Designing a nanobody against an ASCH domain protein

The target is an ASCH domain-containing protein from the Microgenomates group, possibly just one domain of it. Its sequence is: MSKWLLKFASYKQKDDIFNMVKSGEKTIETRPYDPRKKRNYSIVKPGDILIFYSLDSKKRIEKIATFIHIYNSVEEMVRTEPVDNIFPGIKTPENLLKVYEEVKKKWGKSYANKLEKYGIVAIGFR

The starting binder is a 114-residue nanobody: QVQLQESGGGLVQAGGSLRLSCAASGSPSRIRGMGWYRQAPGKQREFVAISYGFLKIYAGSVKGRFTISRDNAKNTVYLQMNSLEPEDTAVYYCNVGYGKDEYWGQGTQVTVSA

A model of the two together, with the target as the first chain:
């Protein structure tokens, strides 16, 4: 059983994503796939502990990983996963793609380059 | 049940501006995304903009001209529409995610004359 730290930057909107994890509305977290590292998110296993941590409020919550899916692209992922479970309130694959375009701008080029070159990991949890 | 109160539509000349508002009832902590869709006569309803946490997402046709903003204390989303063109003529519908549910406003007519 491994533990994984998953940080959220809860910007000025007061832990919105953290609260969606806490409420059970968000049940899938995503991270760029980075196969160059031995310890990367693709080796998360069902039963592992996911520690969600808010950088702004310093609060944390633990969840249990239920599945790990690796996709070659964000487009593949949004066509396969239930998008409302990744970003509650985003109802269509097309809109979730737009979300990831904005996220790439805010998280910087290392994040964007990994998504484009290697793909994305979806981690289900309860 | 969430109730939505929309306002701010009307008639404006091309190049003009309008500001739409949509206030939602219910608990602020359950509001997820707030945004706007529009439907022109004879066309399907199309996405305009959504405010989701720190993210602001726009349809390509309005990017740079429309600005979405949100007052979380009032559960209210605003759409500032600048440089309006006749093709922006439509009924604009507020759309709110509340927990797992989705709510729609009754629609606000925006008419842009040449």
């Amino acid at each position: 059983m491994s533990k994984w730290l998953l940080k959220f930057a809860s910007y000025k909107q007061k832990d919105d994503i953290f609260n969606m994890v806490k409420s059970g509305e968000k049940t899938i977290e995503t991270r760029p796939y980075d196969p160059r590292k031995k310890r990367n998110y693709s080796i998360v296993k069902p039963g592992d502990i996911l520690i969600f941590y808010s950088l702004d409020s310093k609060k944390r919550i633990e969840k249990i990983a239920t599945f790990i899916h690796i996709y070659n692209s964000v487009e593949e992922m949004v066509r396969t996963e239930p998008v409302d479970n990744i970003f509650p309130g985003i109802k269509t694959p097309e809109n979730l793609l737009k979300v990831y375009e904005e996220v790439k701008k805010k998280w910087g080029k290392s994040y964007a380059n990994k998504l484009e070159k290697y793909g994305i990991v979806a981690i289900g949890f309860r | 049940q969430v109730q939505l109160q929309e306002s701010g539509g009307g008639l404006v000349q091309a190049g003009g501006s309008l500001r739409l508002s949509c206030a939602a009832s219910g608990s602020p902590s359950r509001i997820r995304g707030m945004g706007w869709y529009r439907q022109a006569p004879g066309k399907q309803r199309e996405f305009v903009a959504i405010s989701y946490g720190f993210l602001k997402i726009y349809a390509g046709s309005v990017k740079g001209r429309f600005t979405i903003s949100r007052d979380n204390a009032k559960n209210t989303v605003y759409l500032q529409m600048n440089s309006l063109e006749p093709e922006d003529t439509a009924v604009y519908y507020c759309n709110v995610g509340y927990g797992k549910d989705e709510y729609w406003g009754q629609g606000t007519q925006v008419t842009v004359s040449a």

Numbering runs sequentially along each chain, not by an antibody scheme. The target's site includes a loop from Phe87 to Lys91, a nearby patch with Met20 and Glu25, and a lysine-rich helix from Asn95 to Lys106. All structures here, and all gains, losses and neutral effects, are computational estimates rather than measurements. Each design is made from the best so far, called the parent, and compared with it.

Does K100N lose or gain affinity? It is predicted to lose a great deal. In the parent, CDR3 Lys100 rests against target Glu25 and hydrogen-bonds to target Asn85. Asparagine yields no reliable binding pose, perhaps because it lacks the reach and positive charge that suit this acidic neighbour.

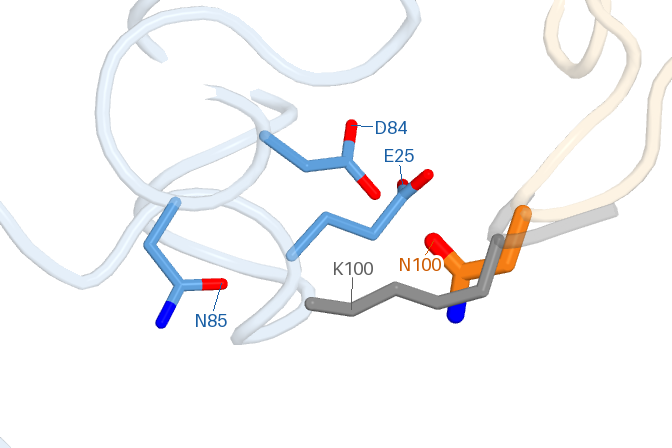
K100N, with the old side chain gray, the new one orange, and target Glu25, Asp84 and Asn85 blue. The close-ups each come from a single predicted structure, whose polar contacts are dashed; only those that persist from model to model count as bonds in the text.

How does Y52F change affinity? The prediction leaves it about the same. CDR2 Tyr52 lies against target Met20 and Phe87 through Ile90, hydrogen-bonding to the Pro88 backbone. Phenylalanine gives up that bond and the Ile90 contact but keeps the rest, while binder Ile57 picks up target Glu102. The parent stays.

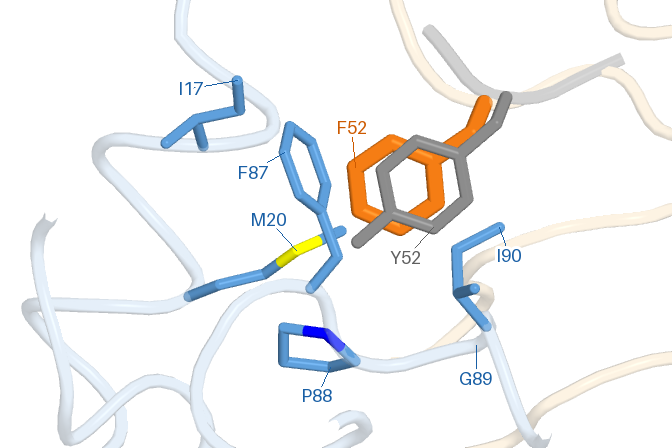
Y52F beside target Met20 and Phe87 through Ile90.

How would a binder carrying R32L+Y52S fare? It is expected to do far worse than the parent. CDR1 Arg32 normally touches target Met20 and Pro88 and forms a salt bridge with target Glu25. This design removes both that charge and the ring at binder position 52, and no convincing complex emerges. Their separate effects cannot be read from this pair.

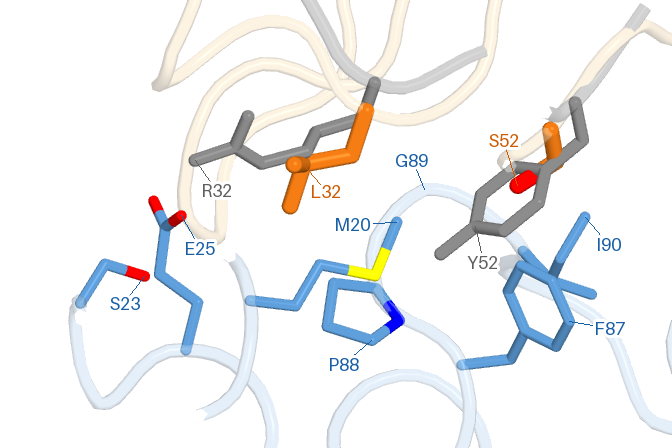
R32L+Y52S near target Met20, Glu25 and Pro88.

Will I57L let the binder engage the target more strongly? Yes, according to the prediction. CDR2 Ile57 sits against Lys98 and Val99 of the target helix. Leucine keeps both and reaches target Glu102, while binder Leu55 gains target Val99. Moving the side chain's branch outward probably improves the hydrophobic fit. This design becomes the parent.

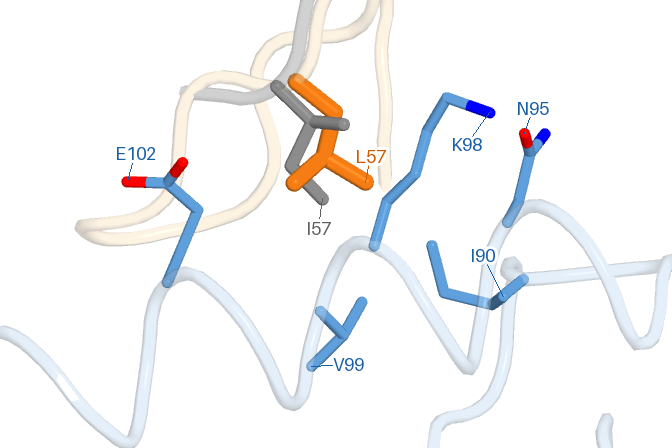
I57L against target Lys98, Val99 and Glu102.

Does Y52V+Y58W improve or worsen binding? Neither; the computed effect looks neutral. Valine keeps only target Phe87 and Ile90, and binder position 58 just grazes target Lys98 with either ring. Binder Lys100 loses a backbone hydrogen bond to target Lys91, but new packing of binder Arg32 on target Glu25 and binder Leu55 on target Phe87 may compensate. Neither change is kept.

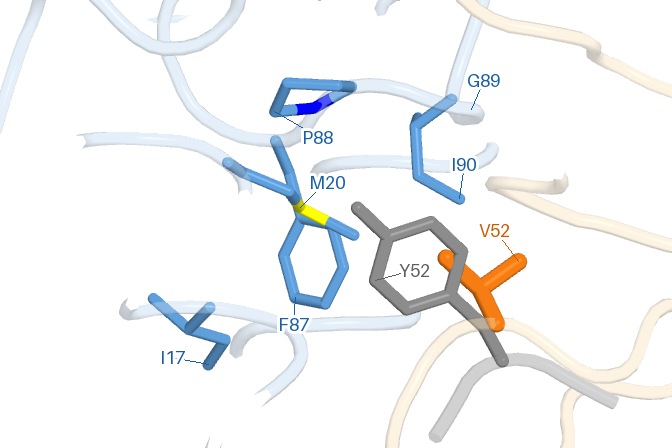
Y52V near target Met20, Phe87 and Ile90.

What is the verdict on E102W? Very unfavourable, with much weaker predicted binding. The binder's own Glu102, in CDR3, lies against target Lys91. With tryptophan the binder cannot be placed confidently, which suggests that a bulky neutral ring is a poor substitute for an acid beside this lysine.

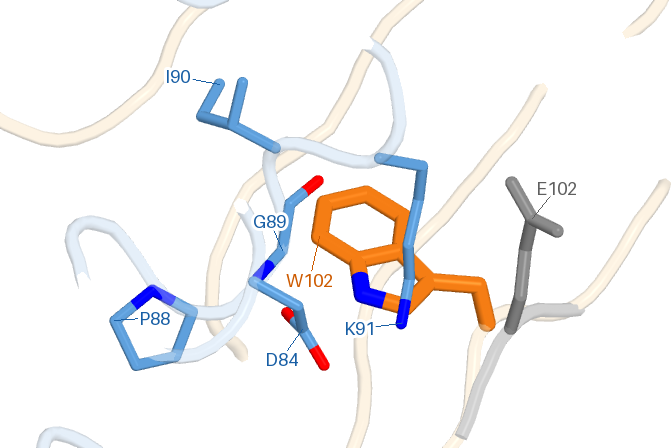
E102W laid onto the parent's pose, near target Gly89, Ile90 and Lys91.

Does affinity rise or fall with G53Y? Modelled affinity falls. CDR2 Gly53 only brushes target Gln13 and Asp16. Tyrosine settles against Asp16, but binder Arg32 loses target Met20, and binder Lys100 loses its packing and hydrogen bond with target Asp84. The rigid ring may push the interface out of register.

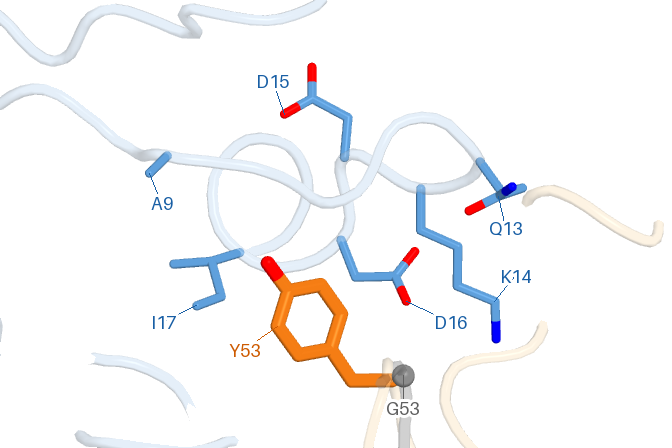
G53Y beside target Gln13, Asp16 and Ile17.

What does Y52F do to affinity now that the parent carries Leu57? It is predicted to lower it. The ring keeps its packing partners but cannot hydrogen-bond to target Pro88. Although binder Leu55 gains target Phe87, binder Arg32 and Phe47 lose target Pro88 and Asn95 respectively, and binder Lys100 loses its bond to the target Asp84 backbone. A change's effect can apparently depend on the parent.

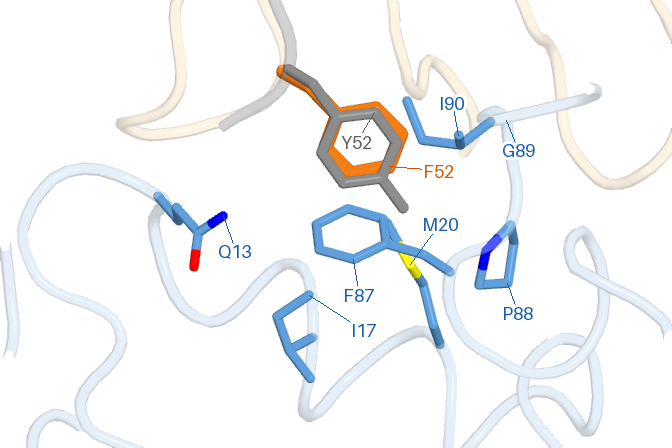
Y52F among target Met20, Phe87, Pro88 and Ile90.

Were the binder to carry L57T, how would it fare? Far worse, by the prediction. Binder Leu57 covers target Lys98, Val99 and Glu102, whereas threonine gives no dependable pose. A shorter, partly polar side chain probably cannot cover the valine and the hydrocarbon stems of its charged neighbours.

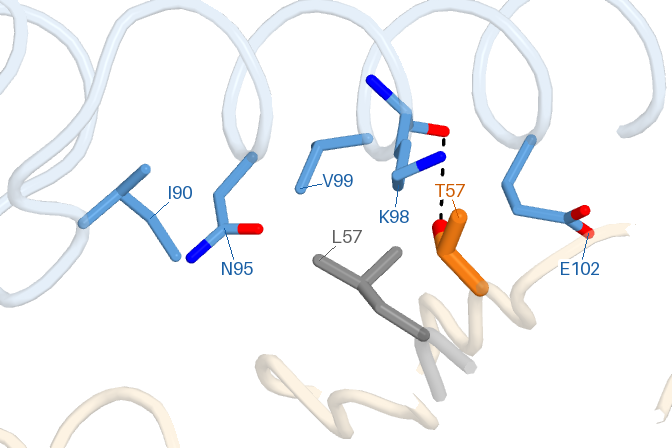
L57T facing target Lys98, Val99 and Glu102.

Will G99H strengthen the binder's hold? No, the modelled hold is much weaker. CDR3 Gly99 scarcely meets target Glu25, and histidine leaves the complex uncertain. So slight a contact does not explain the loss; the loop may need glycine's small size or backbone freedom.

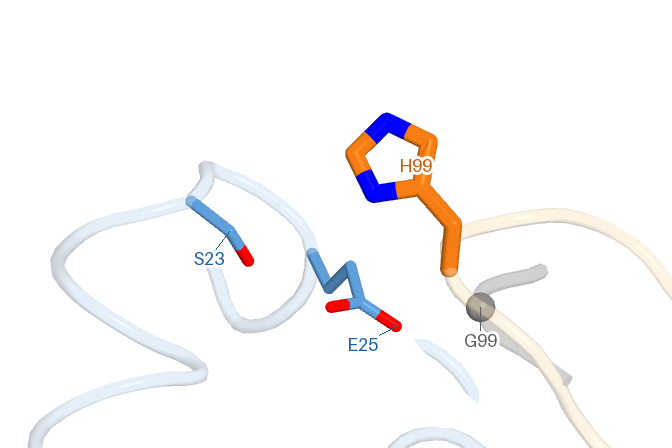
G99H near target Ser23 and Glu25.

Does R32D help or harm binding? It is predicted to harm it greatly, and no trustworthy pose remains. Aspartate puts a negative charge where binder Arg32 pairs with target Glu25, and is probably too short to lie along target Met20 and Pro88.

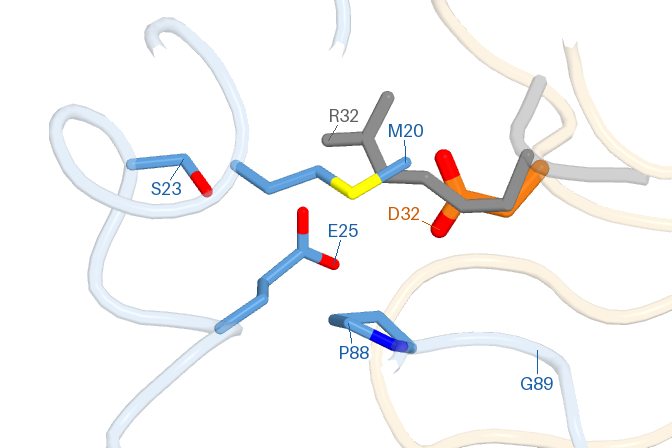
R32D beside target Met20, Glu25 and Pro88.

And the verdict on R32T? Unfavourable, with far weaker computed binding. Threonine brings no charge to repel target Glu25, yet it too gives no settled pose. That points to the loss of arginine's salt bridge and long packing surface as the likely shared problem.

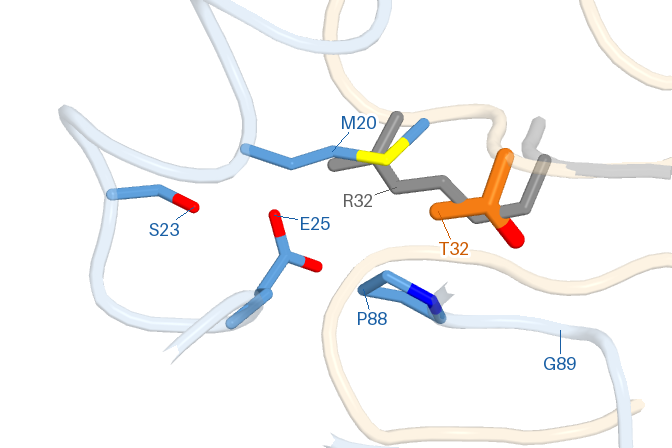
R32T beside target Met20, Glu25 and Pro88.

Does E102D gain or lose affinity? Neither, in the prediction. Aspartate keeps glutamate's contact with target Lys91, though binder Phe54 leaves target Tyr11 and binder Lys100 loses its bond to the target Asp84 backbone. An acid of either length seems acceptable. The parent retains glutamate.

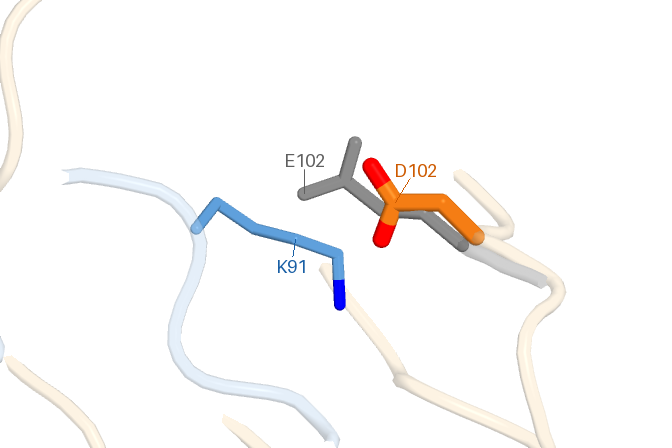
E102D next to target Lys91.

How does Y52A affect affinity? Computed affinity stays about level. Alanine only skims target Phe87 and Ile90, giving up tyrosine's broad packing and hydrogen bond. Binder Leu55 gains target Phe87, while binder Phe54 loses target Tyr11 and binder Lys100 its bond to the target Asp84 backbone. The contacts do not explain why alanine is tolerated in a parent where phenylalanine is not. Tyrosine stays.

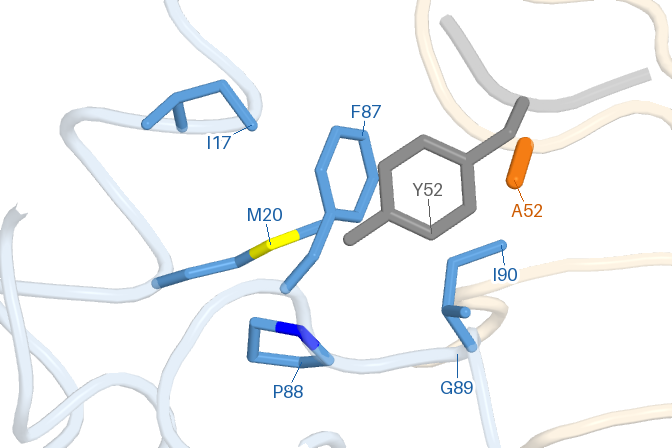
Y52A near target Met20, Phe87 and Ile90.

How would the binder do with L57N? It is expected to bind far less well. Leucine's fit against target Lys98, Val99 and Glu102 gives way to an uncertain pose. Asparagine is close to leucine in size but polar, so this result, alongside threonine's, suggests that the position needs a hydrophobic side chain.

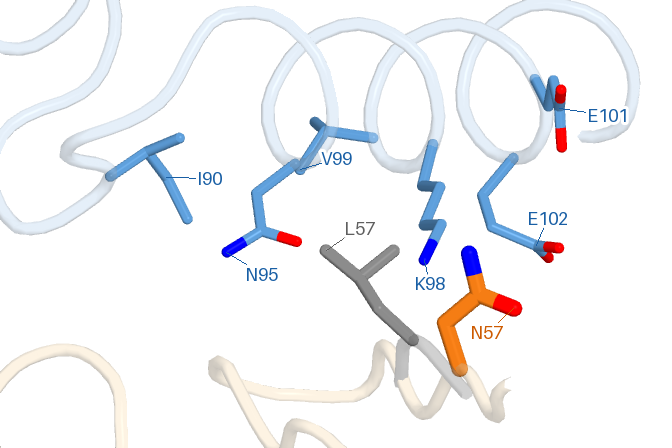
L57N facing target Lys98, Val99 and Glu102.

Will G97A make the binder engage more strongly? Yes, in the modelled complex. CDR3 Gly97 has no lasting target contact, whereas alanine's methyl group meets target Gly89. Binder Lys100 loses a hydrogen bond to the target Glu25 backbone, but filling a small gap, and perhaps stiffening the loop, appears to outweigh that. This design becomes the parent.

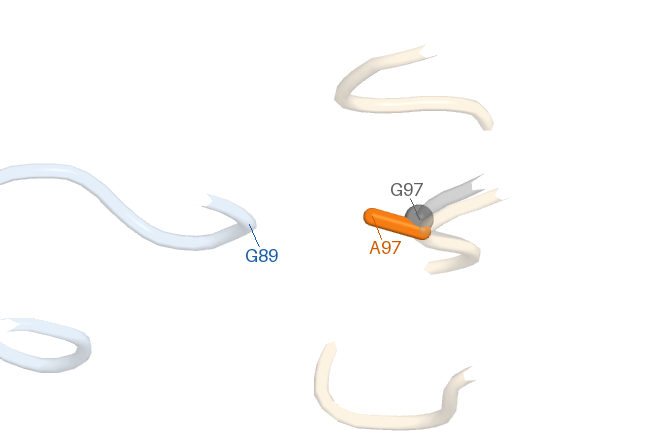
G97A next to target Gly89.

Does G33S+G53M improve or worsen binding? It improves predicted binding. Binder Gly33 makes no consistent target contact, and binder Gly53 only brushes target Gln13 and Asp16. Ser33 now hydrogen-bonds to the target Gly89 backbone, while Met53 nestles among target Asp16, Ile17, Met20 and Phe87. Flexible methionine may fit this largely hydrophobic patch where tyrosine does not, but neither change is tested alone, so neither can take the credit. Both pass into the new parent.

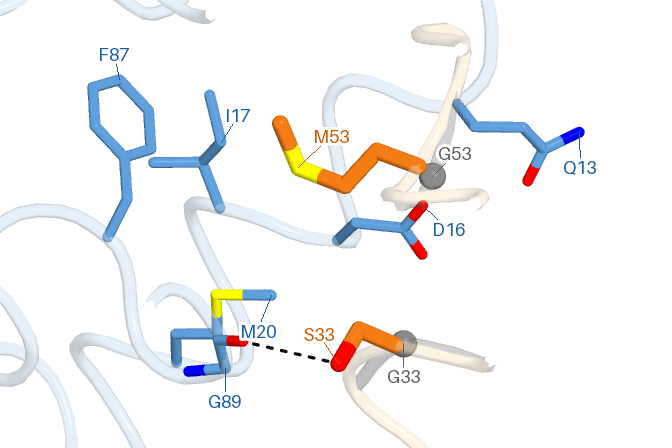
G33S+G53M with target Asp16, Ile17, Met20, Phe87 and Gly89.

What is the verdict on A97R? Very unfavourable, with much weaker binding expected. Arginine still touches target Gly89, but binder Ser33 loses its hydrogen bond there, and binder Arg32 and Phe47 part from target Pro88 and Lys98 respectively. A space suited to a methyl group probably cannot take arginine without disturbing the interface.

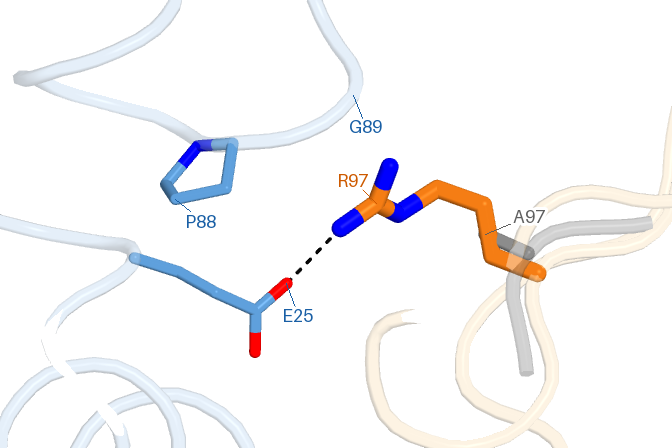
A97R, with the parent laid onto the new pose, near target Glu25, Pro88 and Gly89.

The best design overall carries G33S+G53M+I57L+G97A. It is predicted to bind far better than the starting nanobody, with a confidently modelled interface. Its sequence is: QVQLQESGGGLVQAGGSLRLSCAASGSPSRIRSMGWYRQAPGKQREFVAISYMFLKLYAGSVKGRFTISRDNAKNTVYLQMNSLEPEDTAVYYCNVAYGKDEYWGQGTQVTVSA

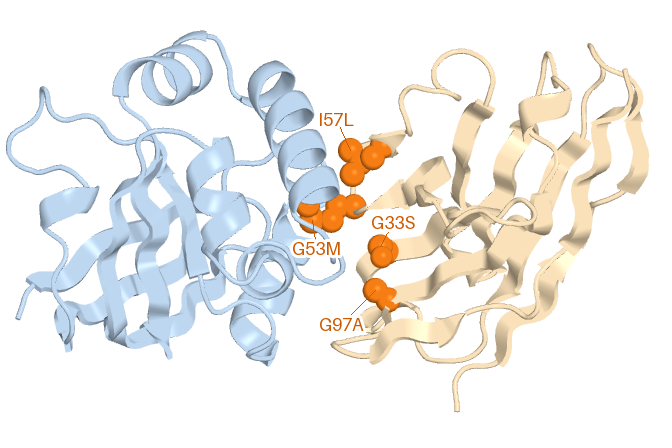
The whole final complex, with the target pale blue, the binder pale orange and the side chains that differ from the start as orange spheres.

What does this target want from a binder? The predictions favor complementary charges: binder Arg32 at target Glu25, binder Lys100 at target Glu25 and Asp84, and an acid at binder position 102 beside target Lys91. They favor hydrophobic leucine at binder position 57, against target Lys98 and Val99, and small alanine at binder position 97, against target Gly89. Binder Ser33 and Met53 are favored as a pair, one bonding to the target loop's backbone and the other covering the patch around target Met20. Binder position 52 is more permissive than its broad contacts suggest, though nothing tried beats tyrosine.

On the binder, the predictions argue against removing those charges, making position 57 polar, placing tyrosine at 53, or putting large side chains at 97 and 99.